The target was a PA domain-containing protein from Methylacidiphilum, and the sequence used may represent a single domain. Its binding site combined aromatic and aliphatic side chains on β-strands with a proline-rich loop and scattered charged residues.

Target sequence: MLKSREIQKLSFIFFSLLLLSSPVLAKTSFFPAPKPERHGPGSVRSKPQILSLVIDGKTVPVDVWVDSQPNYPYRVLGLIETNRQRKHAARVAVEHGADGIILLKRQELPYVPRWVGRHRGTLRFSEFRYWWAIKK

Starting 84-residue minibinder: MSLEEIKELLKKDPESFKKGAEELIDIIEEQLEKDPKGIEEYVNSLSEELEIPIYAHIEDNTLIVNIVNPDGKVFRAELPIKEQ

The predicted pose of the binder on its target:
Amino acid sequence: MLKSREIQKLSFIFFSLLLLSSPVLAKTSFFPAPKPERHGPGSVRSKPQILSLVIDGKTVPVDVWVDSQPNYPYRVLGLIETNRQRKHAARVAVEHGADGIILLKRQELPYVPRWVGRHRGTLRFSEFRYWWAIKK
Amino acid sequence: MSLEEIKELLKKDPESFKKGAEELIDIIEEQLEKDPKGIEEYVNSLSEELEIPIYAHIEDNTLIVNIVNPDGKVFRAELPIKEQ
């Protein structure tokens, strides 16, 4: 039977290991497009959601495309990877010159994509969402 | 497997996309071992040749690669960079 002090030591070690294995921290990353690509409009019926950001005291509108493609021609400036809400993707997009974002990862039931992320030996599965940062 | 075959796999159904992406990551990993300093440029040239978006970034001595299929699904890989 473990003594009270031995149980305390085991609990501290276990708690310390949990801290070392903490979940992935909130993160938003931008991957520049390797080559600017121009895209034509999708459906003329499509409409964006408008997200307003406040940057340097100014209100900046951002087109957010979730279930449809833009109804205008655009360029893809880069890929945004985030485990945060869409406003963080939009802010990073605007910081890189974008005026819109497109959600790349369609969500179906079950919600979690089955094939996101893999590497031999050190593979980590990630619940990131992916957006294109676009410019009209 | 040839790059043409990989290109076709990347554009098909989800299982084919996964297979093509895994083969492509193997090619990138081989090149990473040969020329770590040139890997981002190499991945960019592959993206152009395959006509499929491939995004690469180095963070914490790790190459992070995101391959995007036409349906907007993403295959992510992390490849450690080994110094010789």
């Amino acid at each position: 039977m473990l003594k009270s002090r031995e149980i305390q030591k085991l609990s501290f070690i276990f708690f310390s290991l949990l801290l070392l294995s903490s979940p992935v921290l909130a993160k938003t990353s931008f991957f520049p497009a390797p080559k600017p690509e121009r895209h034509g409009p999708g459906s003329v019926r499509s409409k964006p959601q408008i997200l307003s950001l406040v940057i340097d005291g100014k209100t900046v509108p951002v087109d957010v495309w979730v279930d449809s493609q833009p109804n205008y021609p655009y360029r893809v400036l880069g890929l945004i990877e985030t485990n945060r809400q869409r406003k963080h993707a939009a802010r990073v997009a605007v910081e890189h010159g974008a005026d819109g974002i497109i959600l790349l990862k369609r969500q179906e039931l079950p919600y979690v994509p089955r094939w996101v992320g893999r590497h031999r030996g050190t593979l980590r599965f990630s619940e990131f969402r992916y957006w294109w940062a676009i410019k009209k | 497997m040839s790059l043409e075959e990989i290109k076709e796999l990347l554009k098909k159904d989800p299982e084919s996309f996964k297979k093509g992406a895994e083969e492509l990551i193997d090619i990138i990993e081989e090149q990473l071992e040969k020329d770590p300093k040139g890997i981002e440029e190499y991945v960019n040239s592959l993206s152009e040749e395959l006509e499929i978006p491939i995004y690469a970034h180095i963070e914490d001595n790790t190459l992070i690669v995101n391959i995007v299929n036409p349906d907007g699904k993403v295959f992510r890989a992390e490849l450690p960079i080994k110094e010789q």

No experiments were used, so all structures and binding effects described here are computed predictions. In the starting model, binder Y55 on strand 1 lay against target F31, P32, A33, P34, G78 and L79 and hydrogen-bonded to W132. Binder strand 2 met target F31 and L79, strand 3 reached E81, K105 and Y130, and helix 3 rested on P34 and K35. Binder D26 and E29 formed salt bridges with target R120, as did binder E59 with target K27.

Taken as a whole, the N44I/E48K/P53S variant was predicted to bind about as tightly as the starting design, which was retained. On binder helix 3, I44 only grazed target P34, while K48 still lay against target K35 despite the charge reversal. In a binder loop, S53 gained a hydrogen bond to target E37, so small gains and losses may have cancelled.

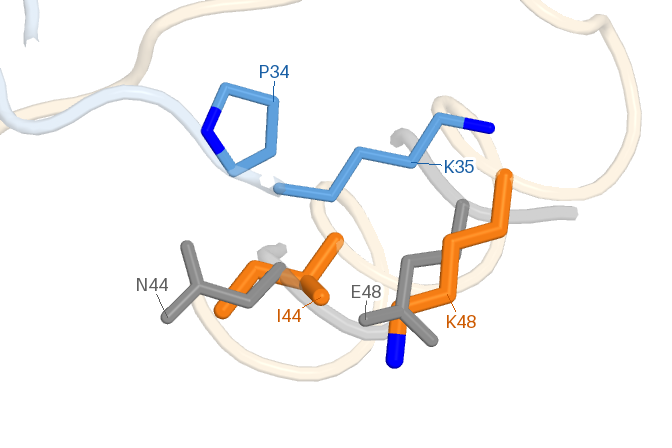
Binder E48K and N44I near target P34 and K35, with old side chains gray, new ones orange and target residues blue. Here and below, any dashes link polar atoms that lie close in one sampled model; the text goes by what most predictions agree on, which may be fewer bonds.

In this binder, Y55M/A56Y/R76V greatly reduced predicted binding, and the complex could not be modelled reliably. Removing both the strand 1 tyrosine's contacts and binder R76's salt bridge to target E81 was a plausible cause, although no substitution was isolated.

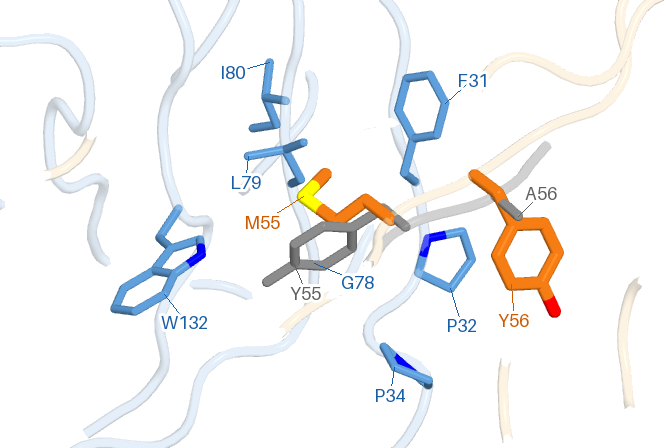
Y55M and A56Y laid onto the earlier pose, near target F31, P34, L79 and W132.

G72P/E78M/L79Q, on binder strand 3, made computed binding much weaker and left the binding mode uncertain. Binder G72 had shared a backbone hydrogen bond with target K105, which proline, being rigid and lacking an amide hydrogen, may have disrupted. The other replaced residues had only brushed target H119.

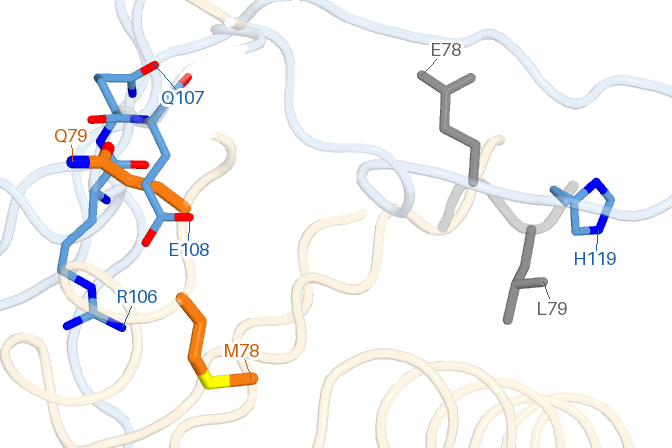
E78M and L79Q superimposed on the earlier pose, near target Q107, E108 and H119.

G72Q was evaluated on its own, and the prediction was strongly favorable. Glutamine kept the backbone bond to target K105, hydrogen-bonded to Q69 and settled against L104 and W132. The binder shifted, bringing its K73 against target K105, R106 and Q107. A long side chain with a neutral polar tip apparently suited space that glycine had left empty, and G72Q was carried forward.

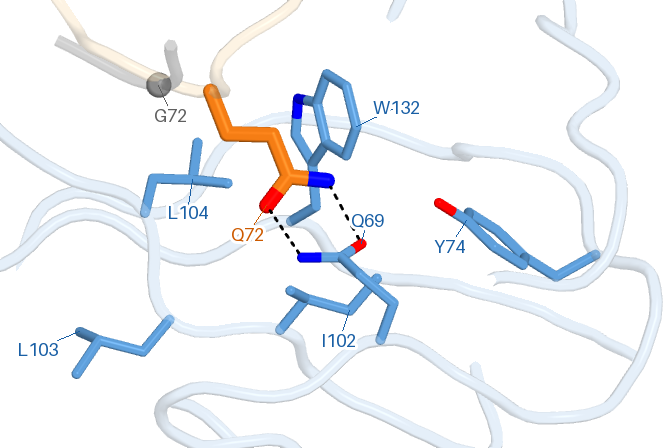
G72Q among target Q69, L104 and W132.

For the K18R/Y55F/V74M variant, binding was expected to be far weaker than for the best design so far, and no dependable pose emerged. Phenylalanine lacked the hydroxyl available for bonding to target W132, and methionine may have crowded target L104 and Y130, where valine had fitted. Binder K18, on helix 2, had been peripheral.

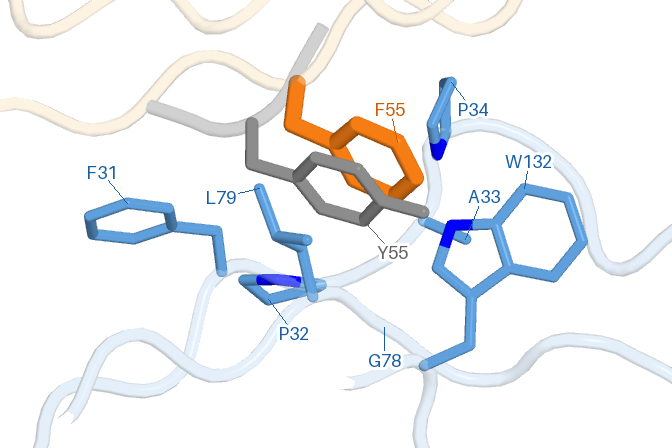
Y55F beside target F31, P34, L79 and W132.

Taken alone, V74T was predicted to bind the target much less tightly than the best design so far. Threonine still touched target L104 and Y130 but lost the backbone bond to Q107, and binder K73 parted from target R106 and Q107. Because threonine and valine are similar in shape, the result suggested that a hydroxyl was poorly tolerated against this nonpolar patch.

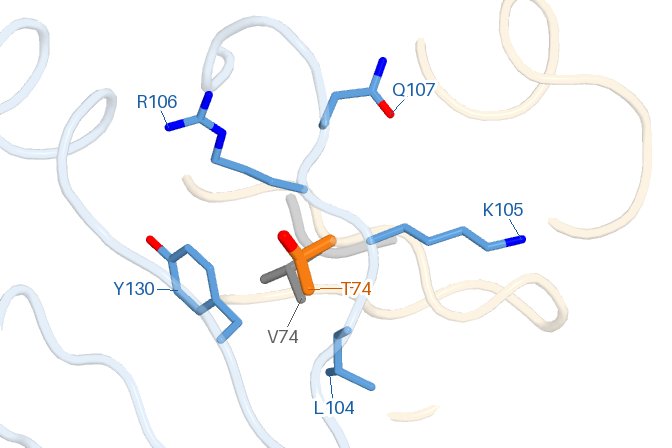
V74T beside target L104, Q107 and Y130.

In this binder, S47A/I64L/N66R boosted predicted binding, and all three substitutions were kept. On binder strand 2, R66 retained the contact with target L79 and added F31 and a salt bridge to E81, while binder L64 stayed on target F31. On helix 3, A47 closed onto target P34. The pose shifted, pairing binder D71 with target K105 but breaking the bond from binder Q72 to target Q69. Arginine seemed suited to a hydrophobic patch bordered by an acid, though its contribution was not isolated.

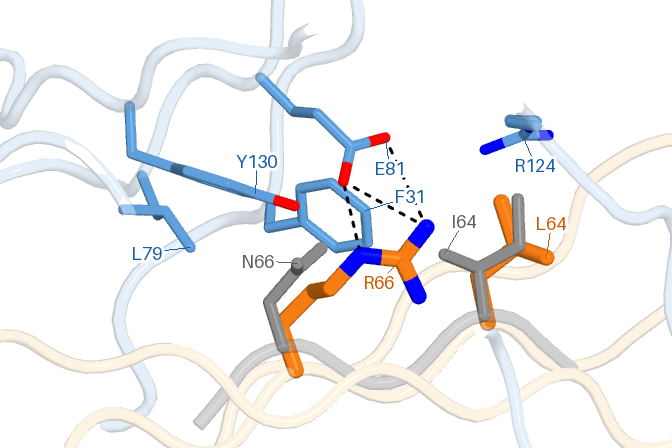
N66R and I64L near target F31, L79 and E81.

H57W/R66W/Q72Y made modelled binding far weaker, and the binder could not be placed with confidence. Bulkier rings on each strand may have overfilled the space over target F31, L79 and L104, and tryptophan could not replace the salt bridge to target E81.

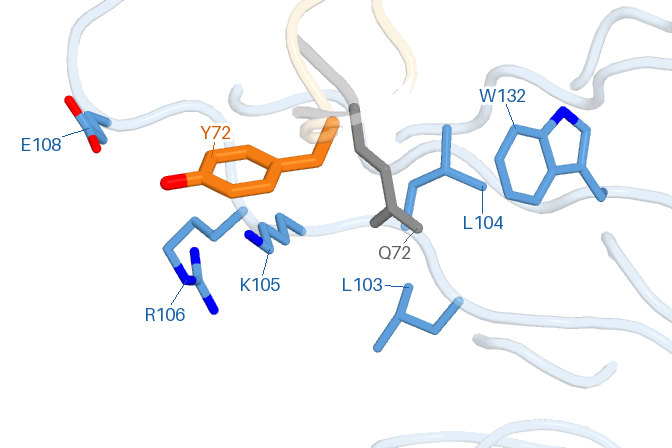
Q72Y laid onto the earlier pose, near target L104, K105 and W132.

I27V/V43T/H57L was evaluated next, and the computed effect was favorable, making it the best design so far. On binder strand 1, leucine lay against target F31 as histidine had, perhaps offering the ring a more hydrophobic partner. Neither helical position made lasting target contact before or after, although effects through the binder's fold could not be excluded.

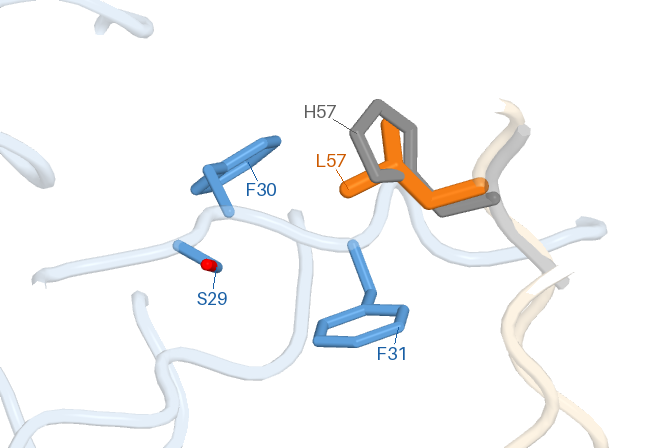
H57L beside target S29, F30 and F31.

For R66I/K73G/V74I, binding was expected to be weaker than for the best design so far. Binder I66 covered target F31, L79 and Y130 but gave up the E81 salt bridge. Binder I74 lost its backbone bond to target Q107, and binder G73 made no stable contact. As the pose moved, binder Q72 also lost contacts with target L104 and K105. The new nonpolar contacts apparently did not compensate.

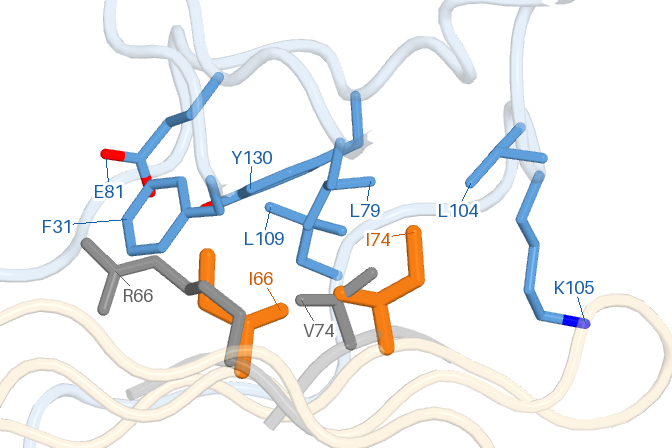
V74I and R66I near target F31, E81, L104 and Y130.

Taken together, I54A/R66Y/Q72I gave a variant predicted to bind far less tightly, with no well-defined pose. Binder I54 had scarcely met target P34, so the likelier causes were loss of the charge facing target E81 and the introduction of a branched, nonpolar side chain beside target K105.

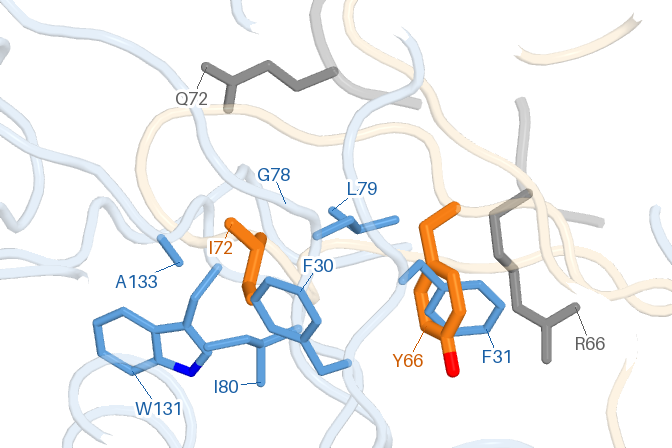
Q72I and R66Y overlaid on the earlier pose, with target F31, G78 and L79.

In this binder, F17V/Q72W/F75L sharply reduced computed binding. Tryptophan reached target Q69, I102, L104 and W132, and binder L75 met target Q107. However, the binder shifted, separating its A47 from target P34 and its V74 from target Q107. Accommodating the large ring may have cost contacts elsewhere, and shrinking both phenylalanines may have loosened the fold.

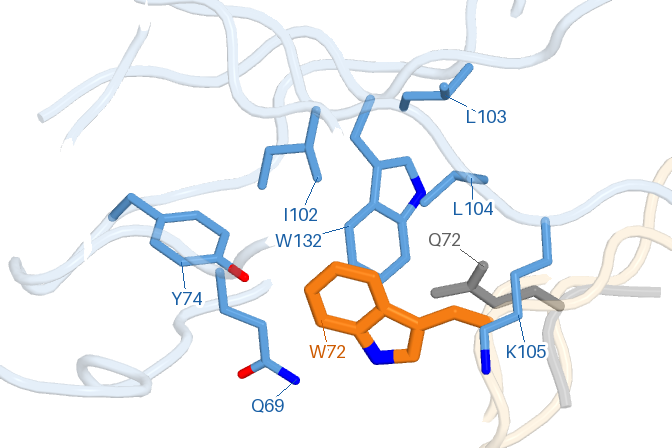
Q72W among target Q69, I102, L104 and W132.

I25W/E48R/I54V made predicted binding weaker. On binder helix 2, W25 reached target Y111, P113 and W115, where isoleucine had made no lasting contact. Binder R48 engaged target P34 instead of K35, and binder V54 remained marginal. The accompanying shift cost binder Q72 its hydrogen bonds to target K105 and Q107, which may have outweighed the new patch.

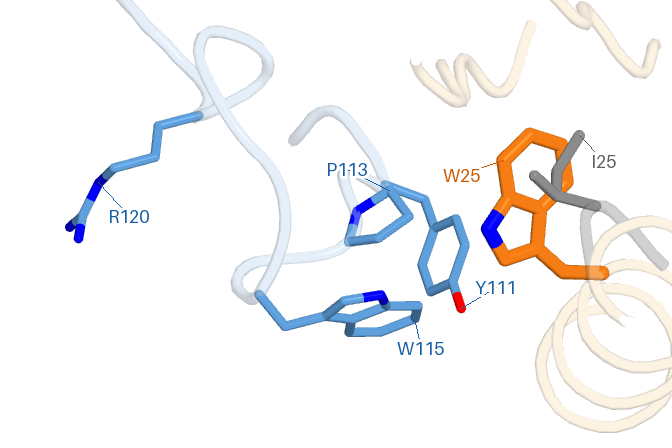
I25W near target Y111, P113 and W115.

F17W/L57S/Q72E was evaluated, and the prediction was strongly unfavorable. Binder S57 still touched target F31, but offered less nonpolar surface. Binder E72 kept glutamine's hydrogen bonds yet no longer lay against target W132, which also lost its bond to binder Y55. A charge may have been unwelcome beside that ring, although binder W17, without steady target contact, could have acted through the fold.

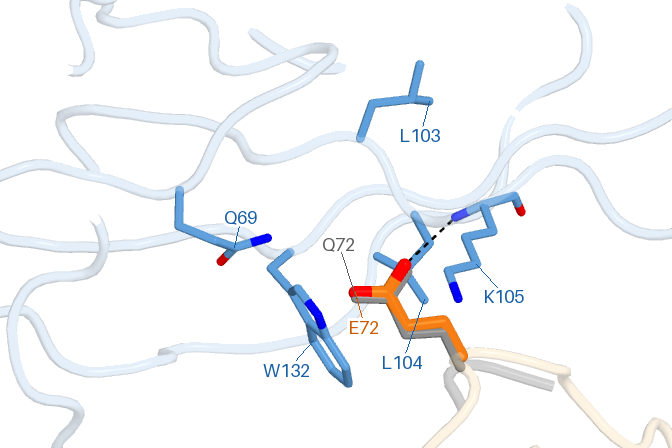
Q72E near target L104, K105 and W132.

For the K73M variant, binding was expected to be weaker than for the best design so far. Both side chains merely skimmed target Q107, so their own contacts did not explain the result. The effect may have been indirect, since the pose changed and binder Q72 and V74 lost their backbone bonds to target Q107.

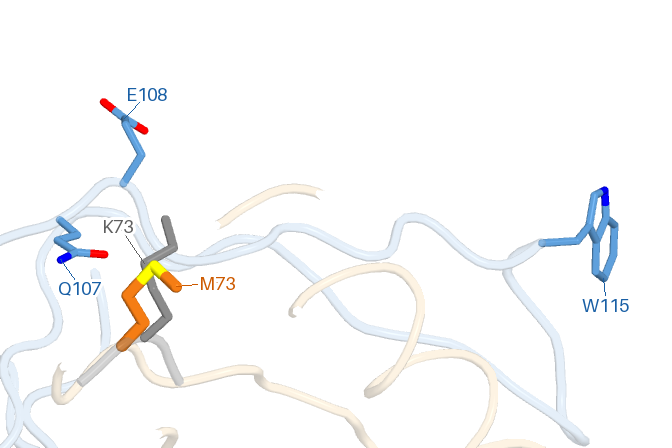
K73M near target Q107, E108 and W115.

Taken alone, the A47K variant was predicted to bind less tightly. On helix 3, lysine exchanged alanine's contact with target P34 for contact with E37 and a hydrogen bond to the K35 backbone. Binder Y55 left target P34, and binder Q72 left target K105, suggesting that the long side chain displaced the binder.

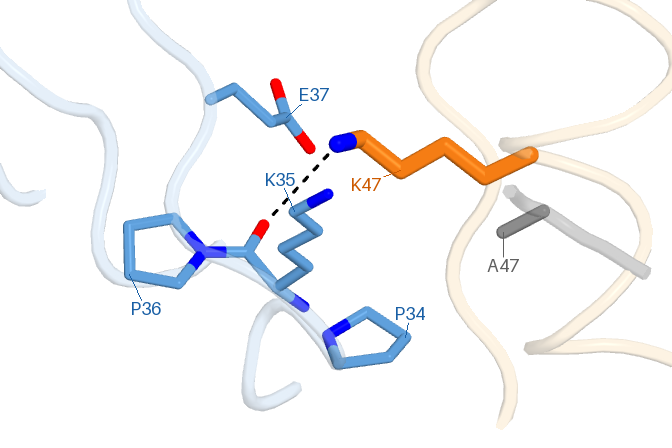
A47K beside target P34, K35 and E37.

The best design overall carried I27V, V43T, S47A, H57L, I64L, N66R and G72Q. It was predicted to bind far more strongly than the starting design, and its interface was modelled with confidence.

Final sequence: MSLEEIKELLKKDPESFKKGAEELIDVIEEQLEKDPKGIEEYTNSLAEELEIPIYALIEDNTLLVRIVNPDQKVFRAELPIKEQ

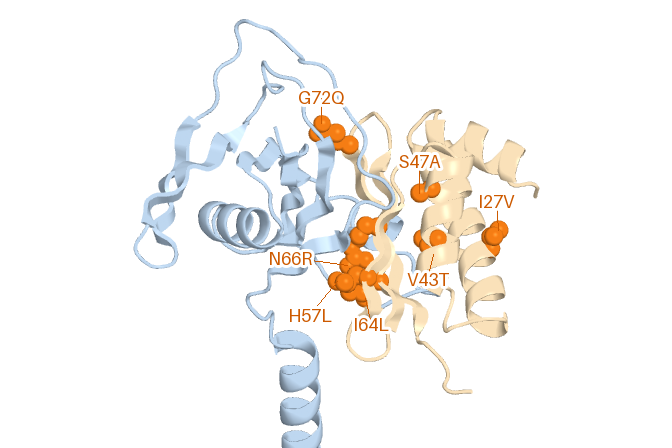
The final complex, with the target pale blue, the binder pale orange and side chains that differ from the start as orange spheres.

The predictions favored a binder that covered the target's hydrophobic strands while holding its own strand 3 against target K105 and Q107. The clearest evidence, from single substitutions, supported glutamine over glycine at binder position 72, valine over threonine at 74, lysine over methionine at 73 and a small alanine over lysine at 47. Combined substitutions pointed, less certainly, to tyrosine at 55 for packing and its bond to target W132, leucines at 57 and 64 over target F31, and arginines at 66 and 76 beside target E81. Variants with proline, aromatic, branched or acidic residues at binder position 72, or aromatic residues at 66, fared poorly, though always alongside other changes. Added contacts were generally disfavored when they came at the expense of strand 3's hydrogen bonds to target K105 and Q107.